Engineer: The target is a DUF3892 domain-containing protein from Enterococcus: MARATKIRMNDSKGFSNDVTEIKDIYLTGVKQPAYYSKESIYDFIKGGNTVDVNIYPYPKLIPAMRNGQRYVRSEPNDTPNDNLLKLPRD

The site is a helix with neighboring strands and loops, and the starting binder is an antibody Fv: VH: EVQLVESGAEVKKPGSSVKVSCKASGYTFSSHNMHWVRQAPGQGLEWMGGIFPLFDATYYAQKFQGRVTITADESTSTAYMELSSLRSEDTAVYYCARTPGSEEEVSVVWGQGTTVTVSS VL: QSALTQPASVSGSLGQSVTISCTGTSSDVGNYGYVSWYQQHPGKAPNLMIYETTRASGVSNRFSGSKSGNTASLTISGLQAEDEADYYCSSATDGDTRVFGGGTKLTVL

The predicted pose of the binder on its target:
Amino acid sequence: MARATKIRMNDSKGFSNDVTEIKDIYLTGVKQPAYYSKESIYDFIKGGNTVDVNIYPYPKLIPAMRNGQRYVRSEPNDTPNDNLLKLPRD
Amino acid sequence: EVQLVESGAEVKKPGSSVKVSCKASGYTFSSHNMHWVRQAPGQGLEWMGGIFPLFDATYYAQKFQGRVTITADESTSTAYMELSSLRSEDTAVYYCARTPGSEEEVSVVWGQGTTVTVSS
Amino acid sequence: QSALTQPASVSGSLGQSVTISCTGTSSDVGNYGYVSWYQQHPGKAPNLMIYETTRASGVSNRFSGSKSGNTASLTISGLQAEDEADYYCSSATDGDTRVFGGGTKLTVL
Repeated sequence: MARATKIRMNDSKGFSNDVTEIKDIYLTGVKQPAYYSKESIYDFIKGGNTVDVNIYPYPKLIPAMRNGQRYVRSEPNDTPNDNLLKLPRD
Repeated sequence: EVQLVESGAEVKKPGSSVKVSCKASGYTFSSHNMHWVRQAPGQGLEWMGGIFPLFDATYYAQKFQGRVTITADESTSTAYMELSSLRSEDTAVYYCARTPGSEEEVSVVWGQGTTVTVSS
Repeated sequence: QSALTQPASVSGSLGQSVTISCTGTSSDVGNYGYVSWYQQHPGKAPNLMIYETTRASGVSNRFSGSKSGNTASLTISGLQAEDEADYYCSSATDGDTRVFGGGTKLTVL
């Protein structure tokens, strides 16, 4: 099961609360754990594969698009911020 | 144009293995899921497994777990499906299929199908 | 779990509408499963008609998909002779596997 454990933000966006400013995401539960671009993870999920977020209750990532830009976000929950943004940032 | 070209028809004996290739062109091979689907004569579609080449992430139907191996070679844009311990009920047409990725065009591209016949 | 449940056959007259059902479980169709619909004419590879909630490129707007609970539906309006084919639903399942329904033969009367 692929799991998002860390994020890296775009240059100069390290403190952003905008999920579209995520550059890449560290995935575990794949054969080669590494940082993968948000676009490649979008493609992975769009093809029907699952990635969850390593923050209880482990929401799934869903594919999203803004102005032609492919990105991913976590399933909505009761918190105001996307769970993906709560992951450790490198 | 996106194309998937499969290897040729095979006749196999029970207990042997078959390896079908699927060469892709016209798209970014590593960034799309590739699936293997078979169809026995007069029967419905049966999903066998899939791969996302960029992550080397593989998935198998429980029915085929332990008998099927799916791989991809990014340098040749080719996916492979190997089915072992063949039985007569494995006689089918085997398709590779590329599902949608990031492109705005929503399509699934199928290979032409590979007929595998298992007989004694 | 195993195959999604579809009726073995449905029929309709030219110009009418038909609906083909696809019933799964809360762990596939019902739980954010990616349900797709394929049309297959004899001797040919399947064609994608609906992917998740989106009509495939080039597919007539006579084809529409919907989902409620554990059941997805394909509706074909304005039936034409070429719509006579086998139709399969497919859904993602737990563990990123996939499953097809058993197929529905559509006869156009």

Analyst: The structures and binding effects discussed here are predicted, not measured. Numbering is sequential along each chain. Binder residues carry VH or VL, and unprefixed residues are the target's. Each design modifies the baseline, the best design so far.

Engineer: VH Y59, in CDR-H2, rests against N49. What does VH Y59S do?

Analyst: It is far inferior by the score, with no reliable binding pose. Serine is probably too short to replace the ring against N49.

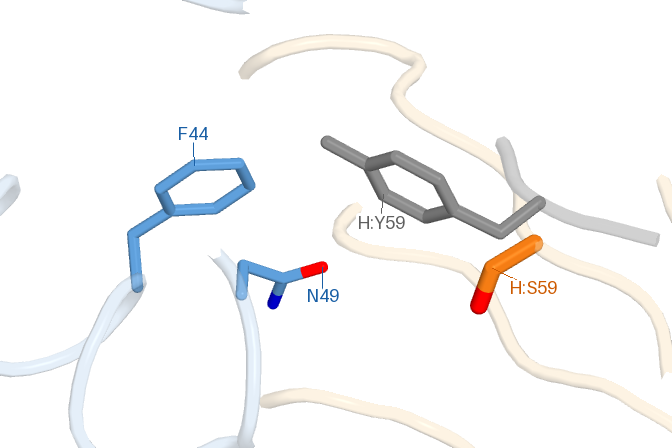
VH Y59S is shown near F44 and N49, with the old side chain gray, the new one orange and target residues blue. In every panel, a dashed line is a polar contact in that particular model; the text follows the consensus of the predictions, so the two can differ.

Engineer: VH F55, also in CDR-H2, nestles among L27, Y36, S40, I41 and F44. What about VH F55Y?

Analyst: By the score it is far inferior, and its placement is uncertain. This largely hydrophobic pocket may have no room or partner for a hydroxyl.

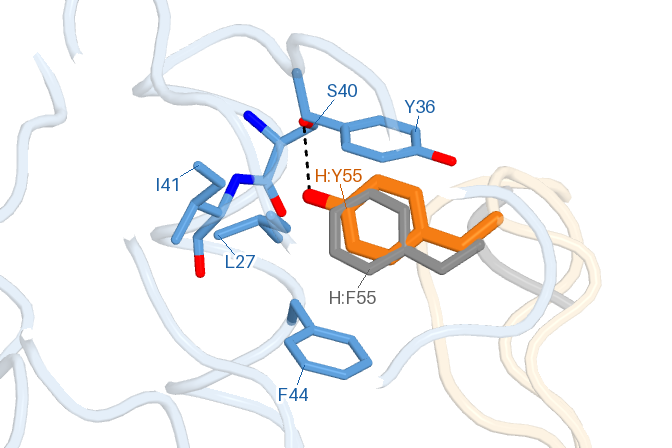
VH F55Y is shown with L27, Y36, S40, I41 and F44.

Engineer: And VH F55S/S102T, changing both that pocket residue and a CDR-H3 serine touching Y42?

Analyst: The pair is far inferior, without a dependable pose. Serine likely leaves the pocket unfilled, though the substitutions cannot be judged separately.

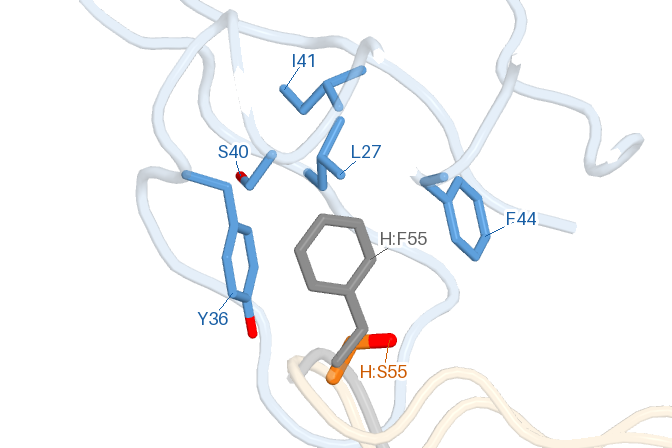
VH F55S is overlaid on the baseline pose near L27, Y36 and F44.

Engineer: VH F55I keeps the pocket residue hydrophobic. How does it fare?

Analyst: It is far inferior and has no clear placement. The pocket seems to need a flat ring as well as hydrophobicity.

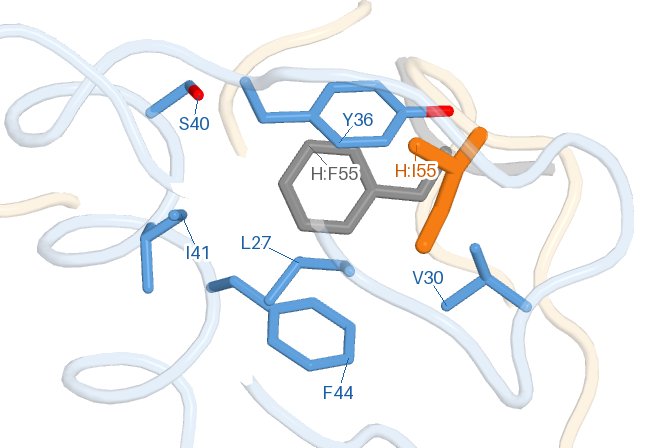
VH F55I is overlaid on the baseline pose near L27, V30, Y36 and F44.

Engineer: VH D56 forms a salt bridge with K31. What about changing it alongside the pocket residue, in VH F55V/D56K?

Analyst: That design is far inferior, its pose unresolved. Valine may underfill the pocket and lysine may repel K31, but neither effect is isolated.

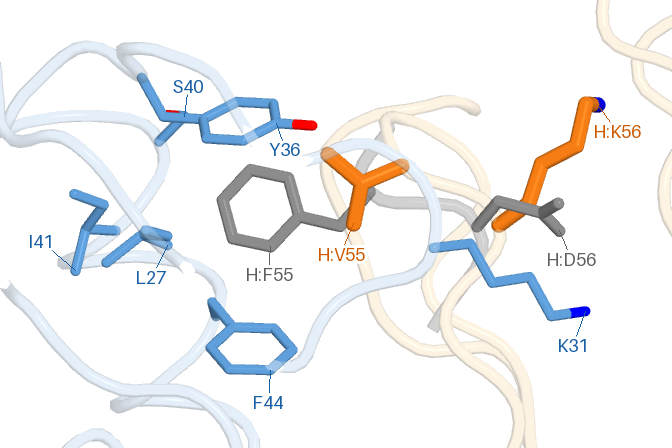
VH F55V/D56K is overlaid on the baseline pose near K31, Y36 and F44.

Engineer: VH F52 lies against D43 and F44 on the helix. What happens with VH F52I?

Analyst: The result is far inferior by the score. No trustworthy pose emerges, perhaps because a branched side chain cannot reproduce the aromatic contact with F44.

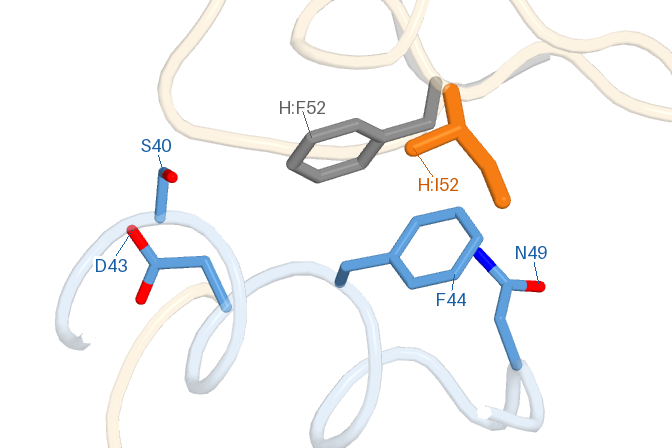
VH F52I is overlaid on the baseline pose near D43 and F44.

Engineer: VH T99, in CDR-H3, has no consistent target contact. And VH T99K?

Analyst: It is far inferior, with uncertain placement. The contacts do not explain this, although a long, charged side chain might disturb the loop.

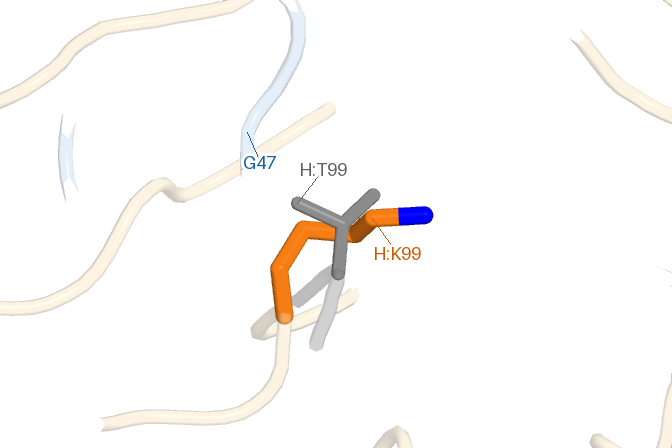
VH T99K is shown with G47.

Engineer: VL R98, in CDR-L3, touches G48 and hydrogen-bonds to the G47 and G48 backbone. How does VL R98T compare?

Analyst: It is far inferior and lacks a reliable pose. Threonine probably cannot reach the carbonyls exposed at the helix end.

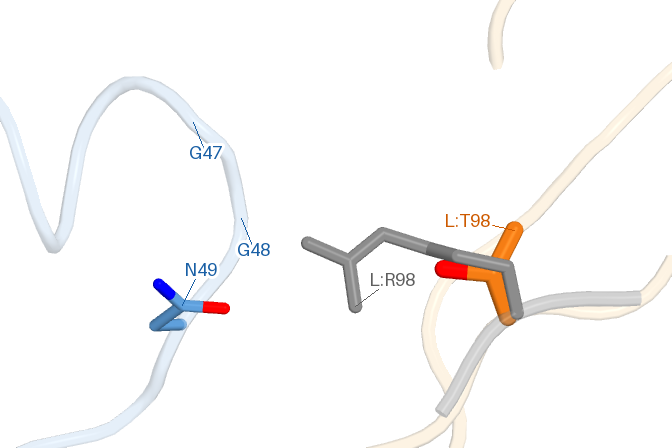
VL R98T is overlaid on the baseline pose near G47, G48 and N49.

Engineer: VH P100 grazes G47, while VL D96 contacts N49 and T50, hydrogen-bonding to the latter's backbone and side chain. What about VH P100N/VL D96H?

Analyst: Together they are far inferior, leaving the pose in doubt. Losing proline could loosen CDR-H3, histidine could disrupt the T50 bonds, or both.

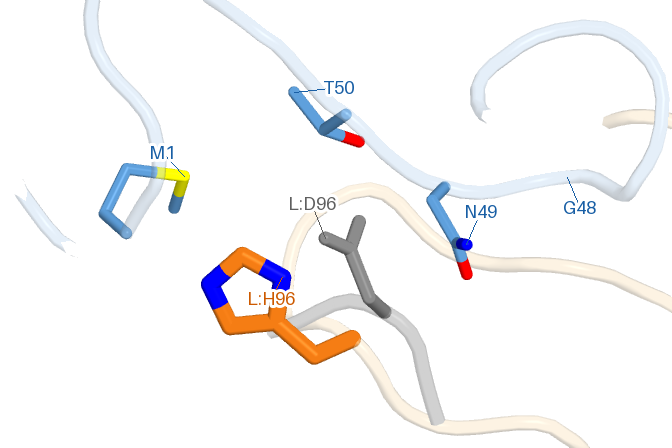
VL D96H is overlaid on the baseline pose near G48, N49 and T50.

Engineer: What if VL R98I replaces the arginine bonded to G47 and G48?

Analyst: That is inferior by the score, with no settled pose. Isoleucine's side chain cannot donate hydrogen bonds, so like threonine it presumably leaves those carbonyls unpartnered.

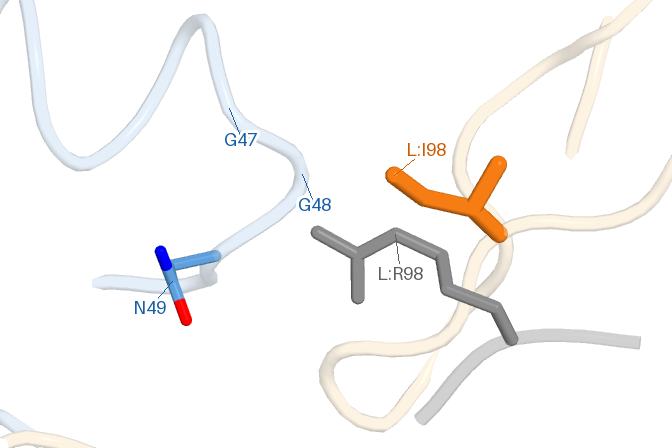
VL R98I is shown with G47, G48 and N49.

Engineer: VH F52Y/F55V alters the ring against D43 and F44 and the ring in the pocket. What is the outcome?

Analyst: It is far inferior, and no pose is dependable. The other VH F55 replacements make valine the likelier cause, though this pair cannot establish that.

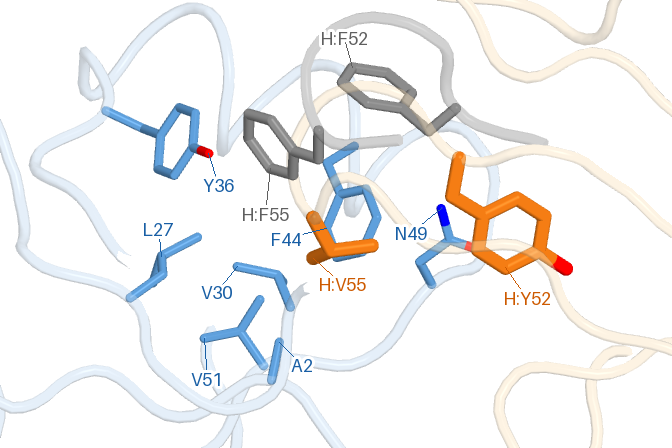
VH F52Y/F55V is overlaid on the baseline pose near L27, Y36, F44 and N49.

Engineer: VH N33, in CDR-H1, touches G47 and hydrogen-bonds to N49. What does VH N33S do?

Analyst: It is about level by the score, so the starting design remains the baseline. Serine keeps the N49 bond, while the G47 contact and the packing of VH Y59 against N49 disappear. The retained bond may be what matters here.

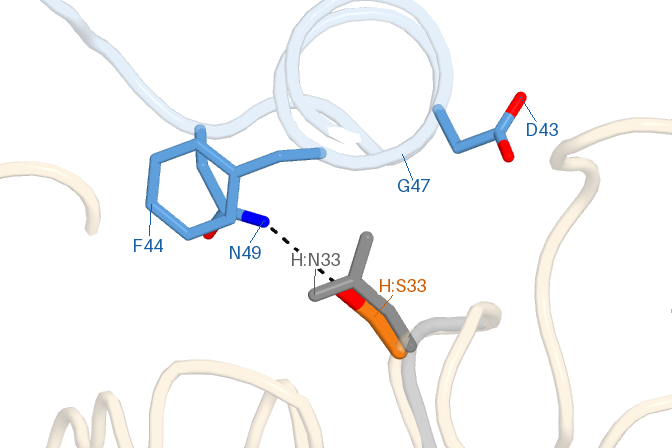
VH N33S is shown with D43, F44, G47 and N49.

Engineer: And VH N33A, at that same position beside G47 and N49?

Analyst: Alanine is far inferior, with no clear placement. It lacks serine's hydroxyl, which suggests the N49 hydrogen bond is important.

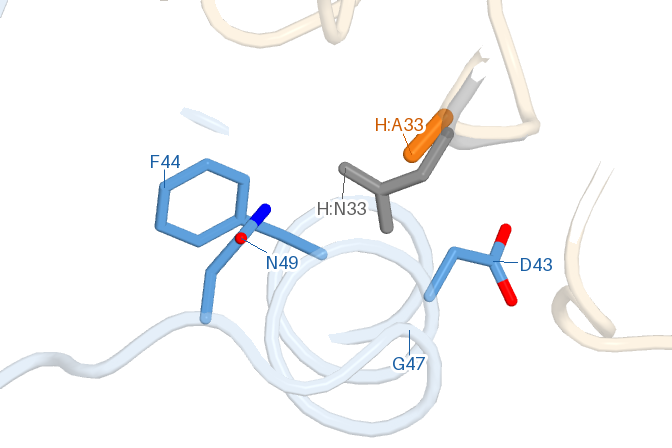
VH N33A is overlaid on the baseline pose near G47 and N49.

Engineer: VH F52 contacts D43 and F44, and VH L54 brushes Y36 and S40. What about VH F52Y/L54H?

Analyst: This design is far superior by the score and becomes the baseline. VH Y52 contacts F44 but not D43, and VH H54 still only brushes Y36 and S40. VH S102 gains packing against D43 and K46. Meanwhile VH N33 stops packing against G47, and VL R98 loses its G47 bond and G48 packing.

More polar side chains may suit the pocket's rim and shift how the antibody sits on the helix. The contacts do not clearly explain so large a gain, and neither substitution can take sole credit.

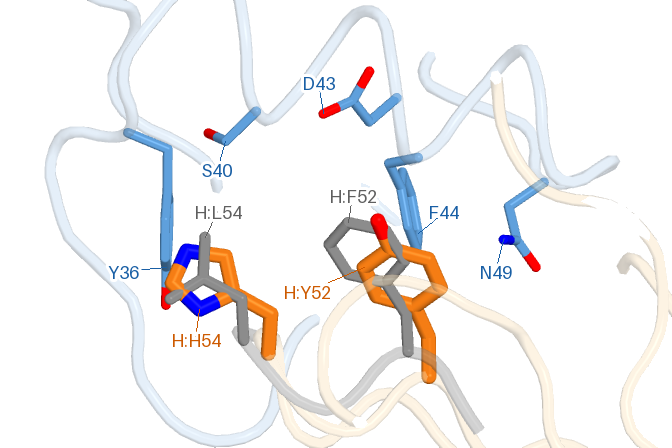
VH F52Y/L54H is shown with Y36, S40, D43 and F44.

Engineer: VH A57 touches F44. How does VH A57V compare?

Analyst: It is superior and is carried forward. Valine keeps F44 and also reaches V30, while VH Y59 gains a hydrogen bond to N49. The added methyl groups probably fill spare hydrophobic space.

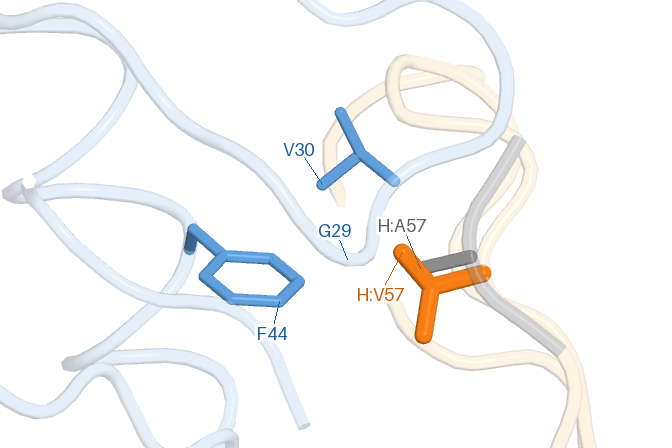
VH A57V is shown with G29, V30 and F44.

Engineer: VL D96 lies against N49 and T50 and hydrogen-bonds to T50. What about VL D96S?

Analyst: By the score it is far inferior, so aspartate stays. Serine retains the N49 contact and T50 bonds but no longer packs against T50. That hardly explains the size of the drop, so aspartate's charge or reach may matter.

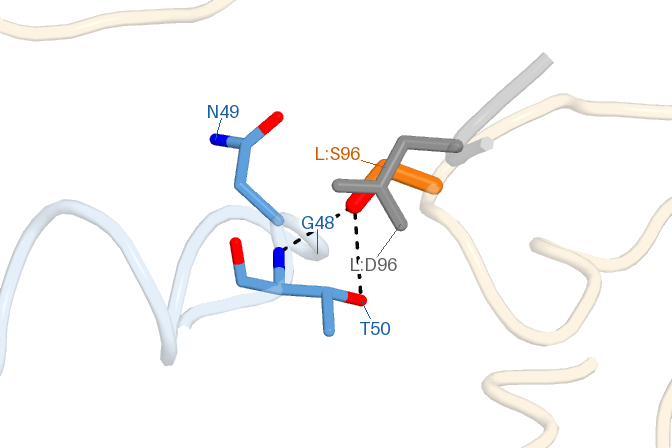
VL D96S is shown with G48, N49 and T50.

Engineer: And VH D56G, replacing the aspartate that lies against K31 and forms a salt bridge with it?

Analyst: It is superior by the score and becomes the baseline. Glycine only skims K31, and the salt bridge is gone. Its flexibility may let CDR-H2 settle closer, since in this design VH F55 touches V30 and makes a backbone-to-backbone hydrogen bond with K31.

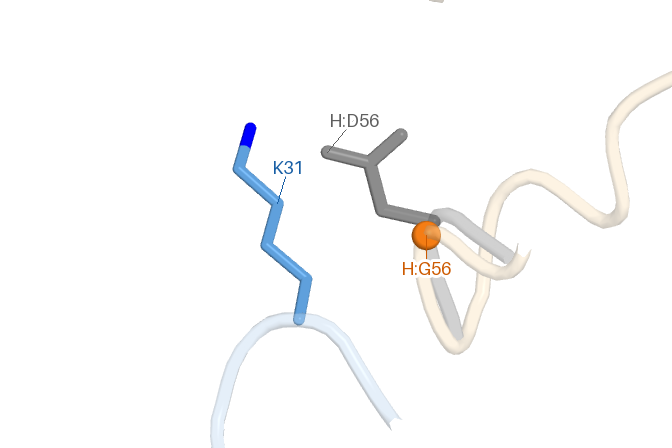
VH D56G is shown with K31.

Engineer: Which design is best overall?

Analyst: The one carrying VH F52Y/L54H/D56G/A57V, with VL unchanged. It is far superior to the start by the score, and its interface is confidently predicted: VH: EVQLVESGAEVKKPGSSVKVSCKASGYTFSSHNMHWVRQAPGQGLEWMGGIYPHFGVTYYAQKFQGRVTITADESTSTAYMELSSLRSEDTAVYYCARTPGSEEEVSVVWGQGTTVTVSS VL: QSALTQPASVSGSLGQSVTISCTGTSSDVGNYGYVSWYQQHPGKAPNLMIYETTRASGVSNRFSGSKSGNTASLTISGLQAEDEADYYCSSATDGDTRVFGGGTKLTVL

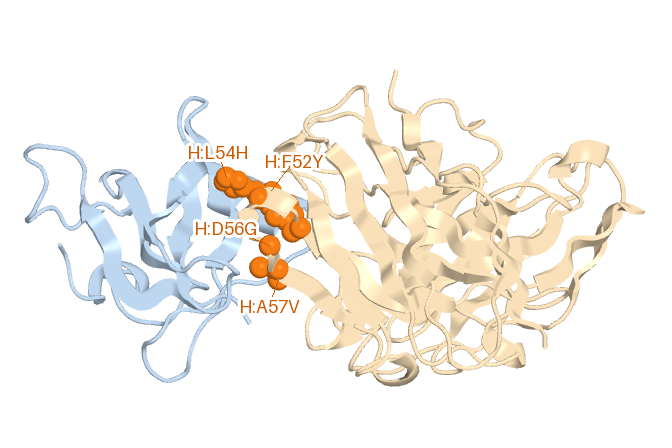
The final complex is shown with the target pale blue, the binder pale orange and side chains differing from the start as orange spheres.

Engineer: What does this target want from a binder?

Analyst: The predictions favor a hydrophobic center around F44, with phenylalanine at VH 55 filling the pocket, an aromatic ring at VH 52 and valine at VH 57. They favor VH Y52 and VH H54 as a pair, and glycine over the salt-bridging aspartate at VH 56.

At the helix end and the following loop, they favor polar partners: asparagine or serine at VH 33 and tyrosine at VH 59 for N49, aspartate at VL 96 for T50, and arginine at VL 98 for the G48 backbone. VH S102 against D43 and K46, and VL Y34 against G48, complete the modelled interface.

For predicted binding, avoid replacing VH F55, even with tyrosine, removing the hydrogen-bonding group at VH 33, shortening VH Y59, VL D96 or VL R98, or putting lysine at VH 99.